Mutating a nanobody against the putative mRNA interferase YoeB

The target is YoeB, a bacterial protein annotated as a putative mRNA interferase. Its binding site spans strands and loops, with hydrophobic side chains close to charged ones.

Target sequence: MKRERKRVAIFQPEFREDLRFWGKTERSAAIRVLDLIEAAMRDPLEGPGKPEPLRYLLAGCWSRRVTQEHRLVYRVTDEAIDFLQARYHY

Starting nanobody (VHH, 115 residues): QVQLVESGGGLVQAGGSLRLSCAASGFDVGRNLMAWYRQAPGKEREWVAAISDGGGSTKYADSVKGRFTISRDNAKNTVYLQMNSLKPEDTAVYYCYVYLDSDYWGQGTQVTVSA

Predicted structure:
């Protein structure tokens, strides 16, 4: 079942740096980040990586687990999903 | 102009039910991810529930799963939170929320659950 209108994905500068980091250091994490993006574009609330709202960044941001220590962080609007970062140090 | 107006709060005994409404204007609730948050006295505002655009996927905080249901009526441009089996720890101001070009919050509606 198709949505009436698809969102676009926006890759912010920090996210693009994080993806480059994963591509250089751990290819499996880079591939997982891409898989999580596809899942978030299909349904921002459900799917892999245990989507959860963030408490201490901005309201409206969601995270999915890339690895135990790292998260994909995104924000959803009518027109877009805004991917903010893919690397987060606990 | 974007507005969110919550209503339906009140005083209720533990075990009771309330239905909150969030009337929205200036954007289409059916095209946006909508959420409810709450803030208890002395605590930070916390997420309660969300409903996605289109297909109506929903998600809930663990503390309210099975008791609360988020829904919407696109014709009325309104989001609802049905709250059942209410507990004193559900006492809070409840806020409707959307992110568009920035964060938008309603004014909040008080829910008080007495023992």
């Amino acid at each position: 079942m198709k949505r009436e209108r698809k969102r676009v994905a926006i890759f912010q500068p920090e996210f693009r740096e994080d993806l480059r980091f994963w591509g250089k250091t751990e290819r499996s994490a880079a591939i997982r980040v891409l898989d999580l993006i596809e899942a978030a574009m299909r349904d921002p609330l459900e799917g892999p990586g245990k989507p959860e709202p963030l408490r201490y960044l901005l309201a409206g941001c969601w995270s999915r687990r890339v690895t135990q220590e790292h998260r994909l962080v995104y924000r959803v609007t009518d027109e877009a999903i805004d991917f903010l970062q893919a690397r987060y140090h606990y | 102009q974007v507005q969110l107006v919550e209503s339906g709060g009140g005083l209720v005994q533990a075990g009771g039910s309330l239905r909150l409404s969030c009337a929205a204007s200036g954007f289409d609730v059916g095209r946006n991810l909508m959420a409810w948050y709450r803030q208890a006295p002395g605590k930070e505002r916390e997420w309660v529930a969300a409903i996605s655009d289109g297909g109506g996927s929903t998600k809930y905080a663990d503390s309210v799963k099975g008791r609360f249901t988020i829904s919407r009526d696109n014709a009325k441009n309104t989001v609802y939170l049905q709250m059942n089996s209410l507990k004193p720890e559900d006492t809070a101001v409840y806020y409707c929320y959307v992110y568009l070009d920035s964060d938008y919050w309603g004014q909040g509606t008080q829910v008080t659950v007495s023992a």

Every structure and binding outcome here is computed, and none has been checked by experiment. Numbering is sequential along each chain, with no antibody scheme. Mutations are always in the nanobody, and each variant is compared with the parent sequence, meaning the best design so far.

1. R31N changes a CDR1 arginine that forms a salt bridge with target D78 and lies against target R5, despite their shared charge. The R31N form is predicted to perform worse than the parent sequence. Asparagine only grazes those two residues, so losing the salt bridge probably costs more than relieving the repulsion gains.

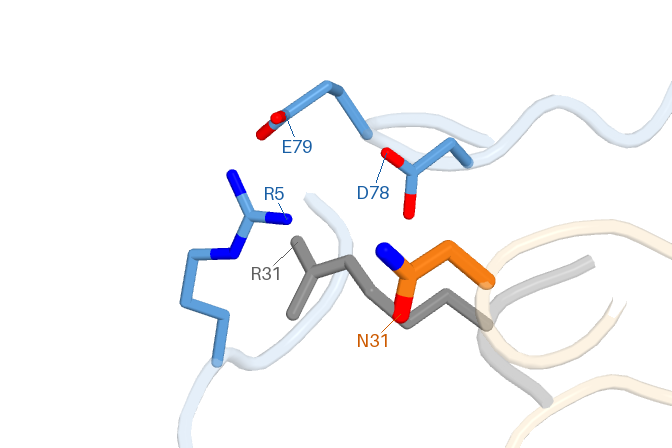
R31N with target R5, D78 and E79; in the close-ups, old side chains are gray, new ones orange and target residues blue. Each close-up shows one of several predicted models, with close polar atoms joined by dashes; the text goes by what most predictions agree on, which may be fewer bonds.

2. L33F/Y99H changes a CDR1 leucine resting on target P44, L45 and V76, and a CDR3 tyrosine that hydrogen-bonds to target R75 and contacts T77. The prediction is that it greatly weakens binding. No reliable pose emerges. Phenylalanine may crowd the hydrophobic patch, or histidine may fall short of the arginine.

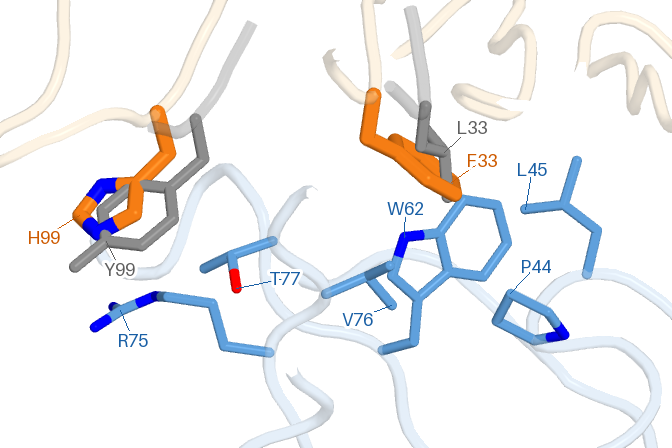
L33F/Y99H with target P44, L45, W62, R75, V76 and T77.

3. R31Y/S57K replaces the arginine paired with target D78 and a CDR2 serine that hydrogen-bonds to target D43 beside L45. It is a large predicted loss for binding, with no dependable complex to inspect. Tyrosine cannot form the salt bridge and lysine may be too long for the serine's spot, but their effects cannot be separated.

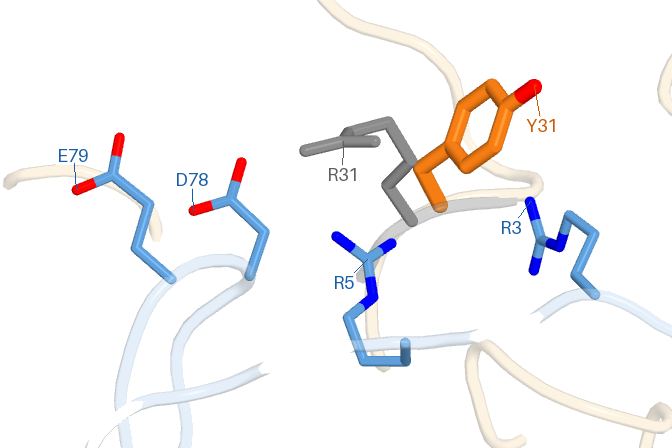
R31Y with target R3, R5, D78 and E79.

4. Consider L33F alone, at the leucine covering target P44, L45 and V76. Predicted affinity is sharply lowered, and the nanobody finds no convincing placement. This mutation is enough to account for variant 2, leaving Y99H unjudged. Both side chains are hydrophobic, so the ring's size or shape is the likely problem.

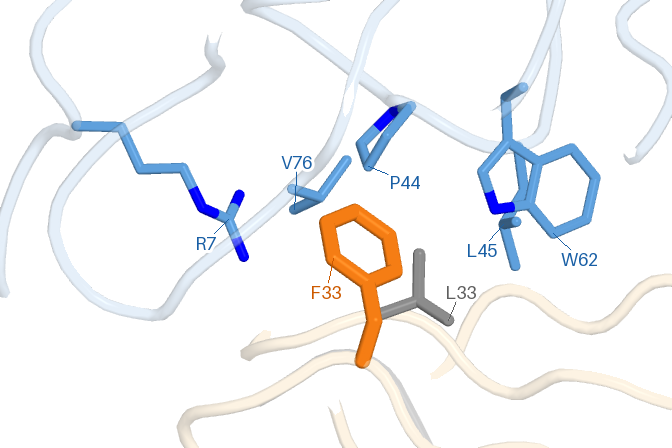
L33F laid onto the parent's pose, with target R7, P44, L45, W62 and V76.

5. L33I/D53S alters the same leucine and a CDR2 aspartate that forms salt bridges with target R3 and R7. This form performs worse than the parent in the model. The nanobody docks differently, with I33 on target L57 and S53 brushing target E14. Disturbing a hydrophobic and a charged anchor together may leave too little to hold the original orientation.

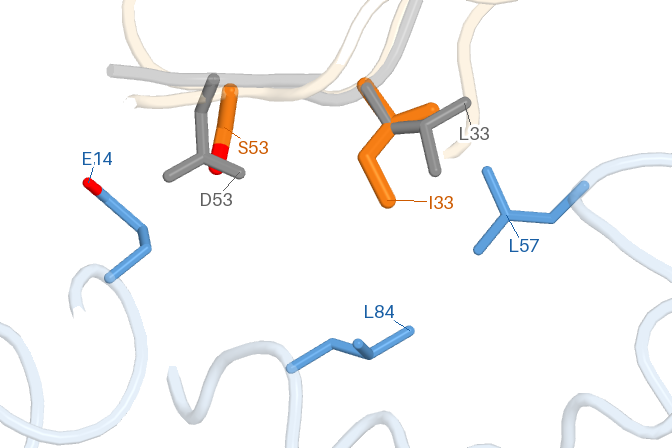
L33I/D53S with target E14, L57 and L84, the parent laid onto the new pose.

6. N32R replaces a CDR1 asparagine that sits against target D78 and hydrogen-bonds to its backbone. It is expected to weaken binding severely, and no trustworthy pose results. Arginine near an aspartate sounds attractive, but it may be too long here, and it adds positive charge near nanobody R31 and target R5.

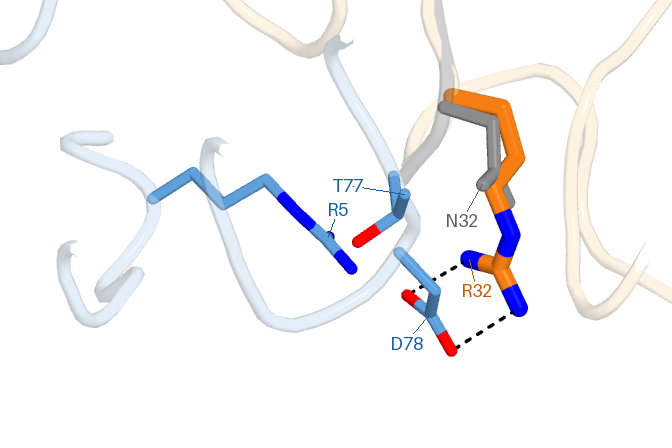
N32R with target R5, T77 and D78.

7. N32S/Y97H changes that asparagine and a CDR3 tyrosine that lies on target A59 and G60, hydrogen-bonding to both backbones. It is a predicted gain for binding and becomes the parent sequence. S32 hydrogen-bonds to target D78, while H97 retains only the packing on A59. Nanobody R31 also loses its D78 salt bridge and its packing on R5. The contacts do not explain the gain; perhaps the smaller pair seats more comfortably, but neither mutation can be credited alone.

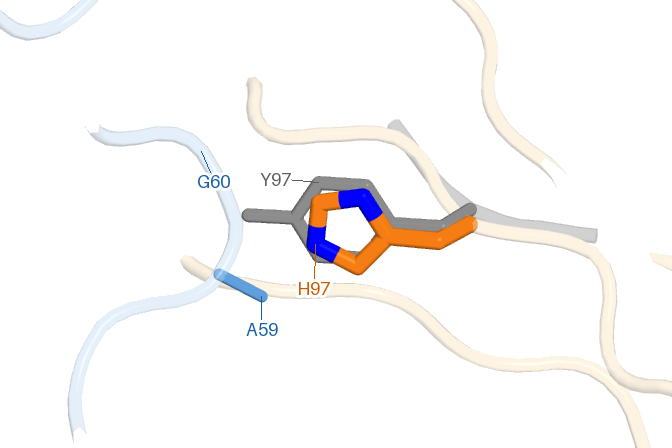
Y97H with target A59 and G60.

8. Consider A50D/S52G in CDR2, where alanine touches target L45 and W62 and serine touches L45. Modelled affinity is greatly lowered, with no credible pose. Burying a carboxylate against hydrophobic side chains is usually costly, and glycine may also loosen the loop.

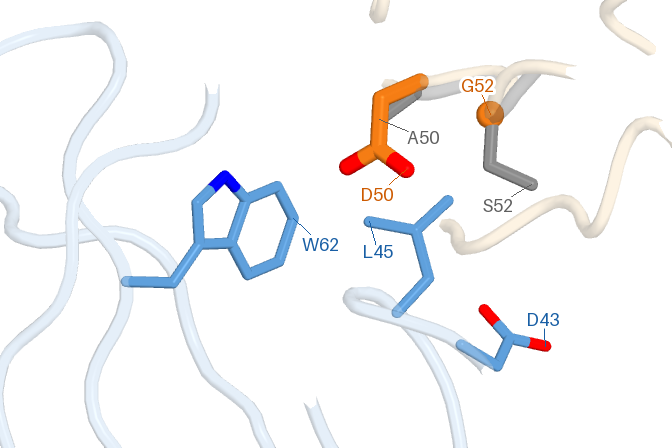
A50D/S52G laid onto the parent's pose, with target D43, L45 and W62.

9. D28T/L33I changes a CDR1 aspartate with no lasting target contact and the leucine, which now reaches target W62 as well as P44, L45 and V76. Its predicted performance is worse than the parent's. T28 makes no steady contact either, and I33 misses W62. Nanobody W47 also loses target W62, and nanobody A50 loses target L45. I suspect isoleucine's branching near the backbone disturbs this whole cluster.

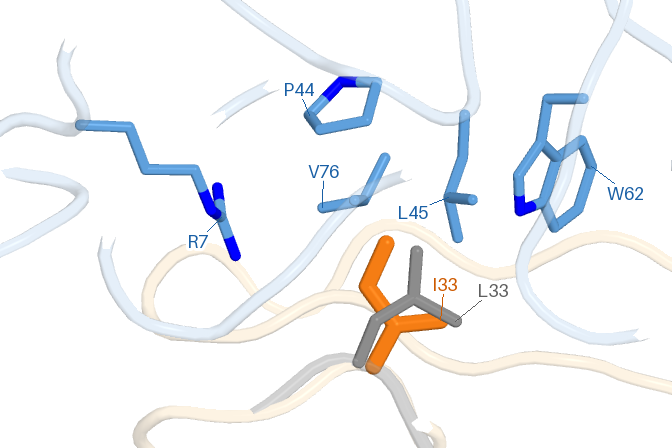
L33I with target R7, P44, L45, W62 and V76.

10. L33D/S57T replaces that leucine and the serine hydrogen-bonded to target D43. The calculation suggests it weakens binding drastically, and it yields no reliable pose. Threonine keeps a hydroxyl, so a charge on the hydrophobic patch is the likelier cause, though the two are not tested apart.

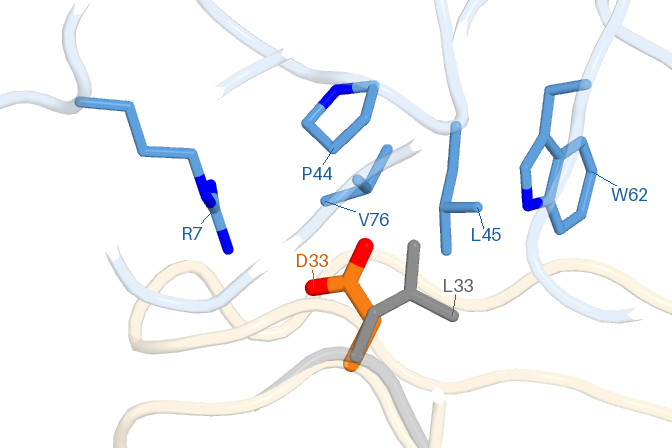
L33D laid onto the parent's pose, with target R7, P44, L45, W62 and V76.

11. D53E/D103W lengthens the acid paired with target R3 and R7 and replaces a CDR3 aspartate that just skims target A59 and G60. It is a computed loss for binding. Yet E53 keeps both salt bridges and packs against R3, W103 rests on A59 and hydrogen-bonds to its backbone, and nanobody R31 regains contact with target R5. These contacts do not account for the loss, so added contacts alone are a poor guide.

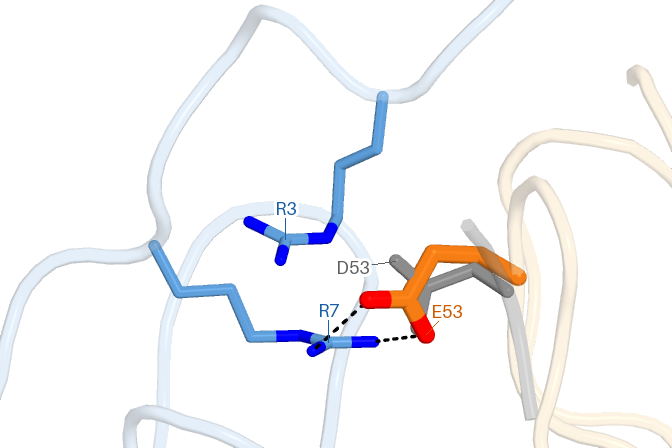
D53E with target R3 and R7.

12. Consider S57N/Y99E, at the serine bonded to target D43 and the tyrosine that bonds to target R75 and touches T77. Expected affinity is much lower, and no convincing complex forms. Glutamate could pair with R75 in principle, but it lacks the ring's packing surface. Asparagine may also fit poorly at 57.

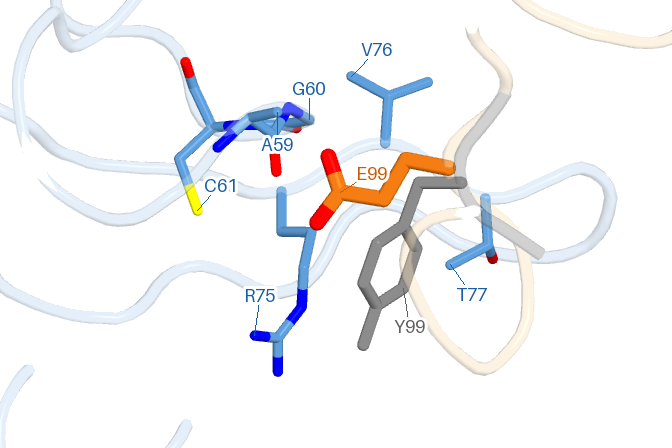
Y99E laid onto the parent's pose, with target A59, G60, C61, R75, V76 and T77.

13. D103N swaps the acid at the edge of target A59 and G60 for its amide. This form is predicted to perform better and becomes the parent sequence. N103 lies against A59 and hydrogen-bonds to its backbone, plausibly because an amide can donate a hydrogen bond where a carboxylate cannot. W103 makes similar contacts in variant 11, so its bulk or the accompanying D53E may be the drawback there.

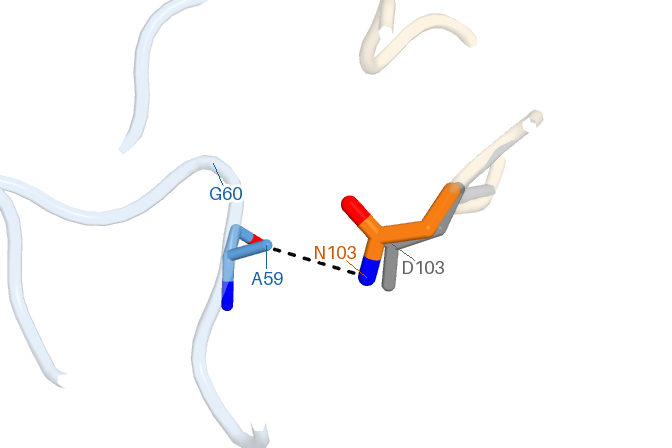
D103N with target A59 and G60.

14. S52R replaces the small CDR2 serine against target L45. The model indicates that it weakens binding greatly. The pose shifts, and R52 forms a salt bridge with target D18, lying on Y88 and close to the like-charged R87. Nanobody S32, L33 and W47 lose their contacts with target D78, P44 and W62, respectively. Arginine probably cannot fit beside L45, and its new partners do not compensate.

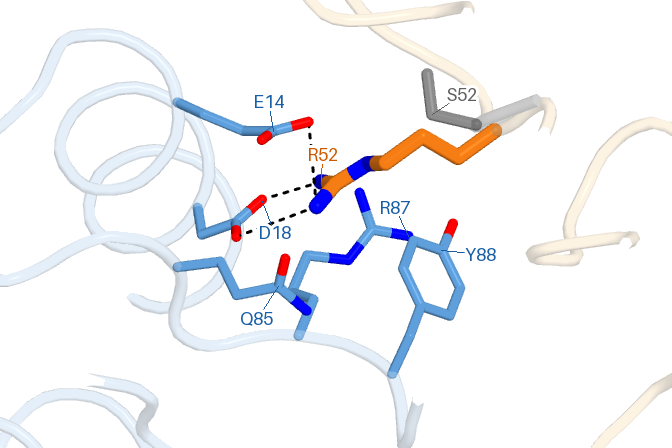
S52R with target E14, D18, Q85, R87 and Y88, the parent laid onto the new pose.

15. R31N is applied to the current parent, where the arginine lies against target R5 and forms a salt bridge with target E79. It is predicted to be roughly binding-neutral and is not carried forward. N31 keeps the R5 contact. Lost attraction and relieved repulsion may now cancel, and the contrast with variant 1 suggests that this mutation depends on its background.

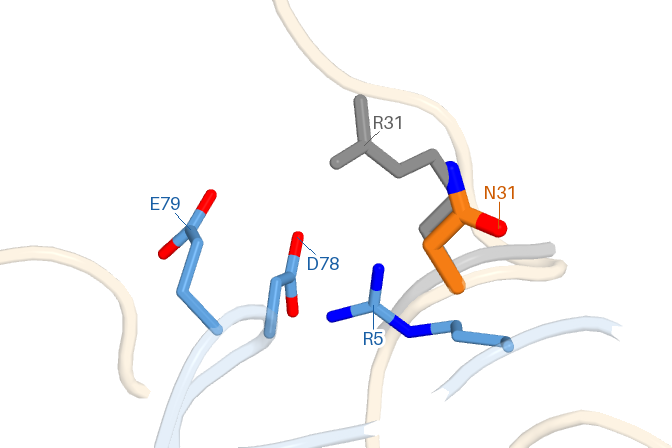
R31N with target R5, D78 and E79.

16. Consider D28T/R31N, combining the aspartate that lacks a steady target partner with the arginine near target R5 and E79. Predicted affinity is neither clearly raised nor lowered, so the parent stays. T28 remains free, and N31 only brushes target R3, R7 and D78. D28T seems to matter little, which supports L33I as the cause in variant 9.

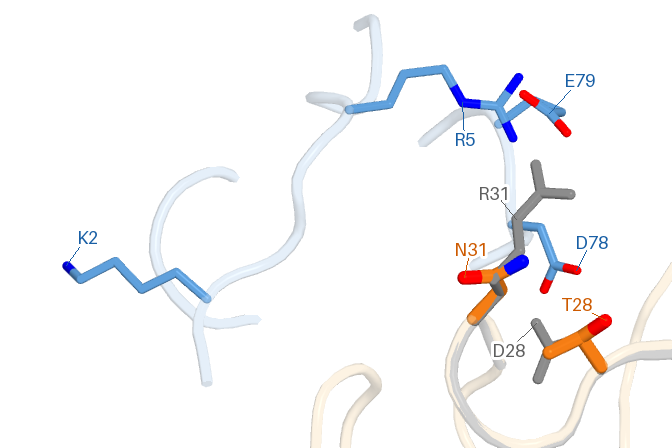
D28T/R31N with target K2, R5, D78 and E79.

17. S32N/H97Y restores the starting residues in place of the serine bonded to target D78 and the histidine on target A59. This form performs far worse than the parent in the prediction. Y97 recovers its backbone hydrogen bonds and nanobody R31 its D78 salt bridge, but N32 scarcely reaches target T77 and D78. Nanobody L33 loses target P44, and N103 loses A59 entirely. The benefit of N103 may therefore depend on S32, H97 or both.

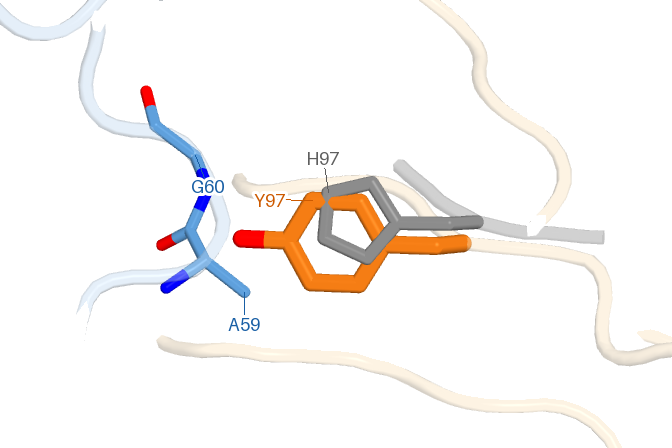
H97Y with target A59 and G60.

The best design overall is variant 13, carrying N32S/Y97H/D103N. Its modelled interface is confident, and its predicted binding is far better than that of the starting nanobody.

Final sequence: QVQLVESGGGLVQAGGSLRLSCAASGFDVGRSLMAWYRQAPGKEREWVAAISDGGGSTKYADSVKGRFTISRDNAKNTVYLQMNSLKPEDTAVYYCHVYLDSNYWGQGTQVTVSA

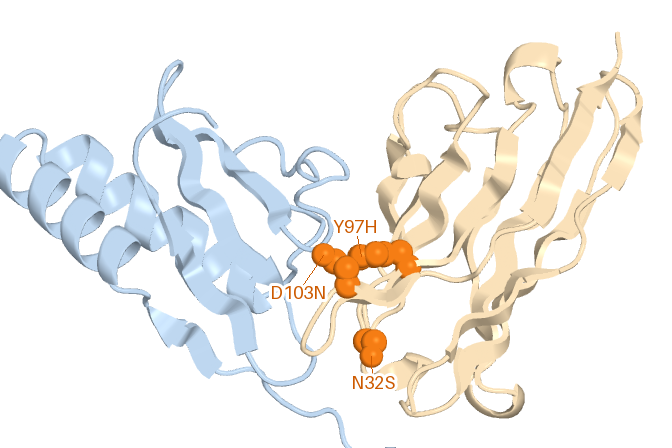
The final complex, with the target pale blue, the nanobody pale orange and side chains that differ from the start as orange spheres.

The predictions favor a close fit over the target's hydrophobic P44, L45, W62 and V76. That means leucine at nanobody position 33 and small residues at 50 and 52, supported by W47. In the final model, nanobody Y37, E44, R45 and W105 also surround target Y56, with E44 forming a salt bridge to target R55, although these framework positions are untested.

Around that patch, the predictions favor nanobody S32 at target D78, together with H97 and the neutral amide N103 at target A59. Nanobody D53 at target R7, S57 at target D43 and Y99 against target R75 look worth keeping, though they are only changed in pairs. Position 31 tolerates asparagine in the final background, and 28 appears permissive. The changes to avoid are phenylalanine at 33, arginine at 32 or 52 and, less certainly, isoleucine at 33 or an acid against the hydrophobic patch.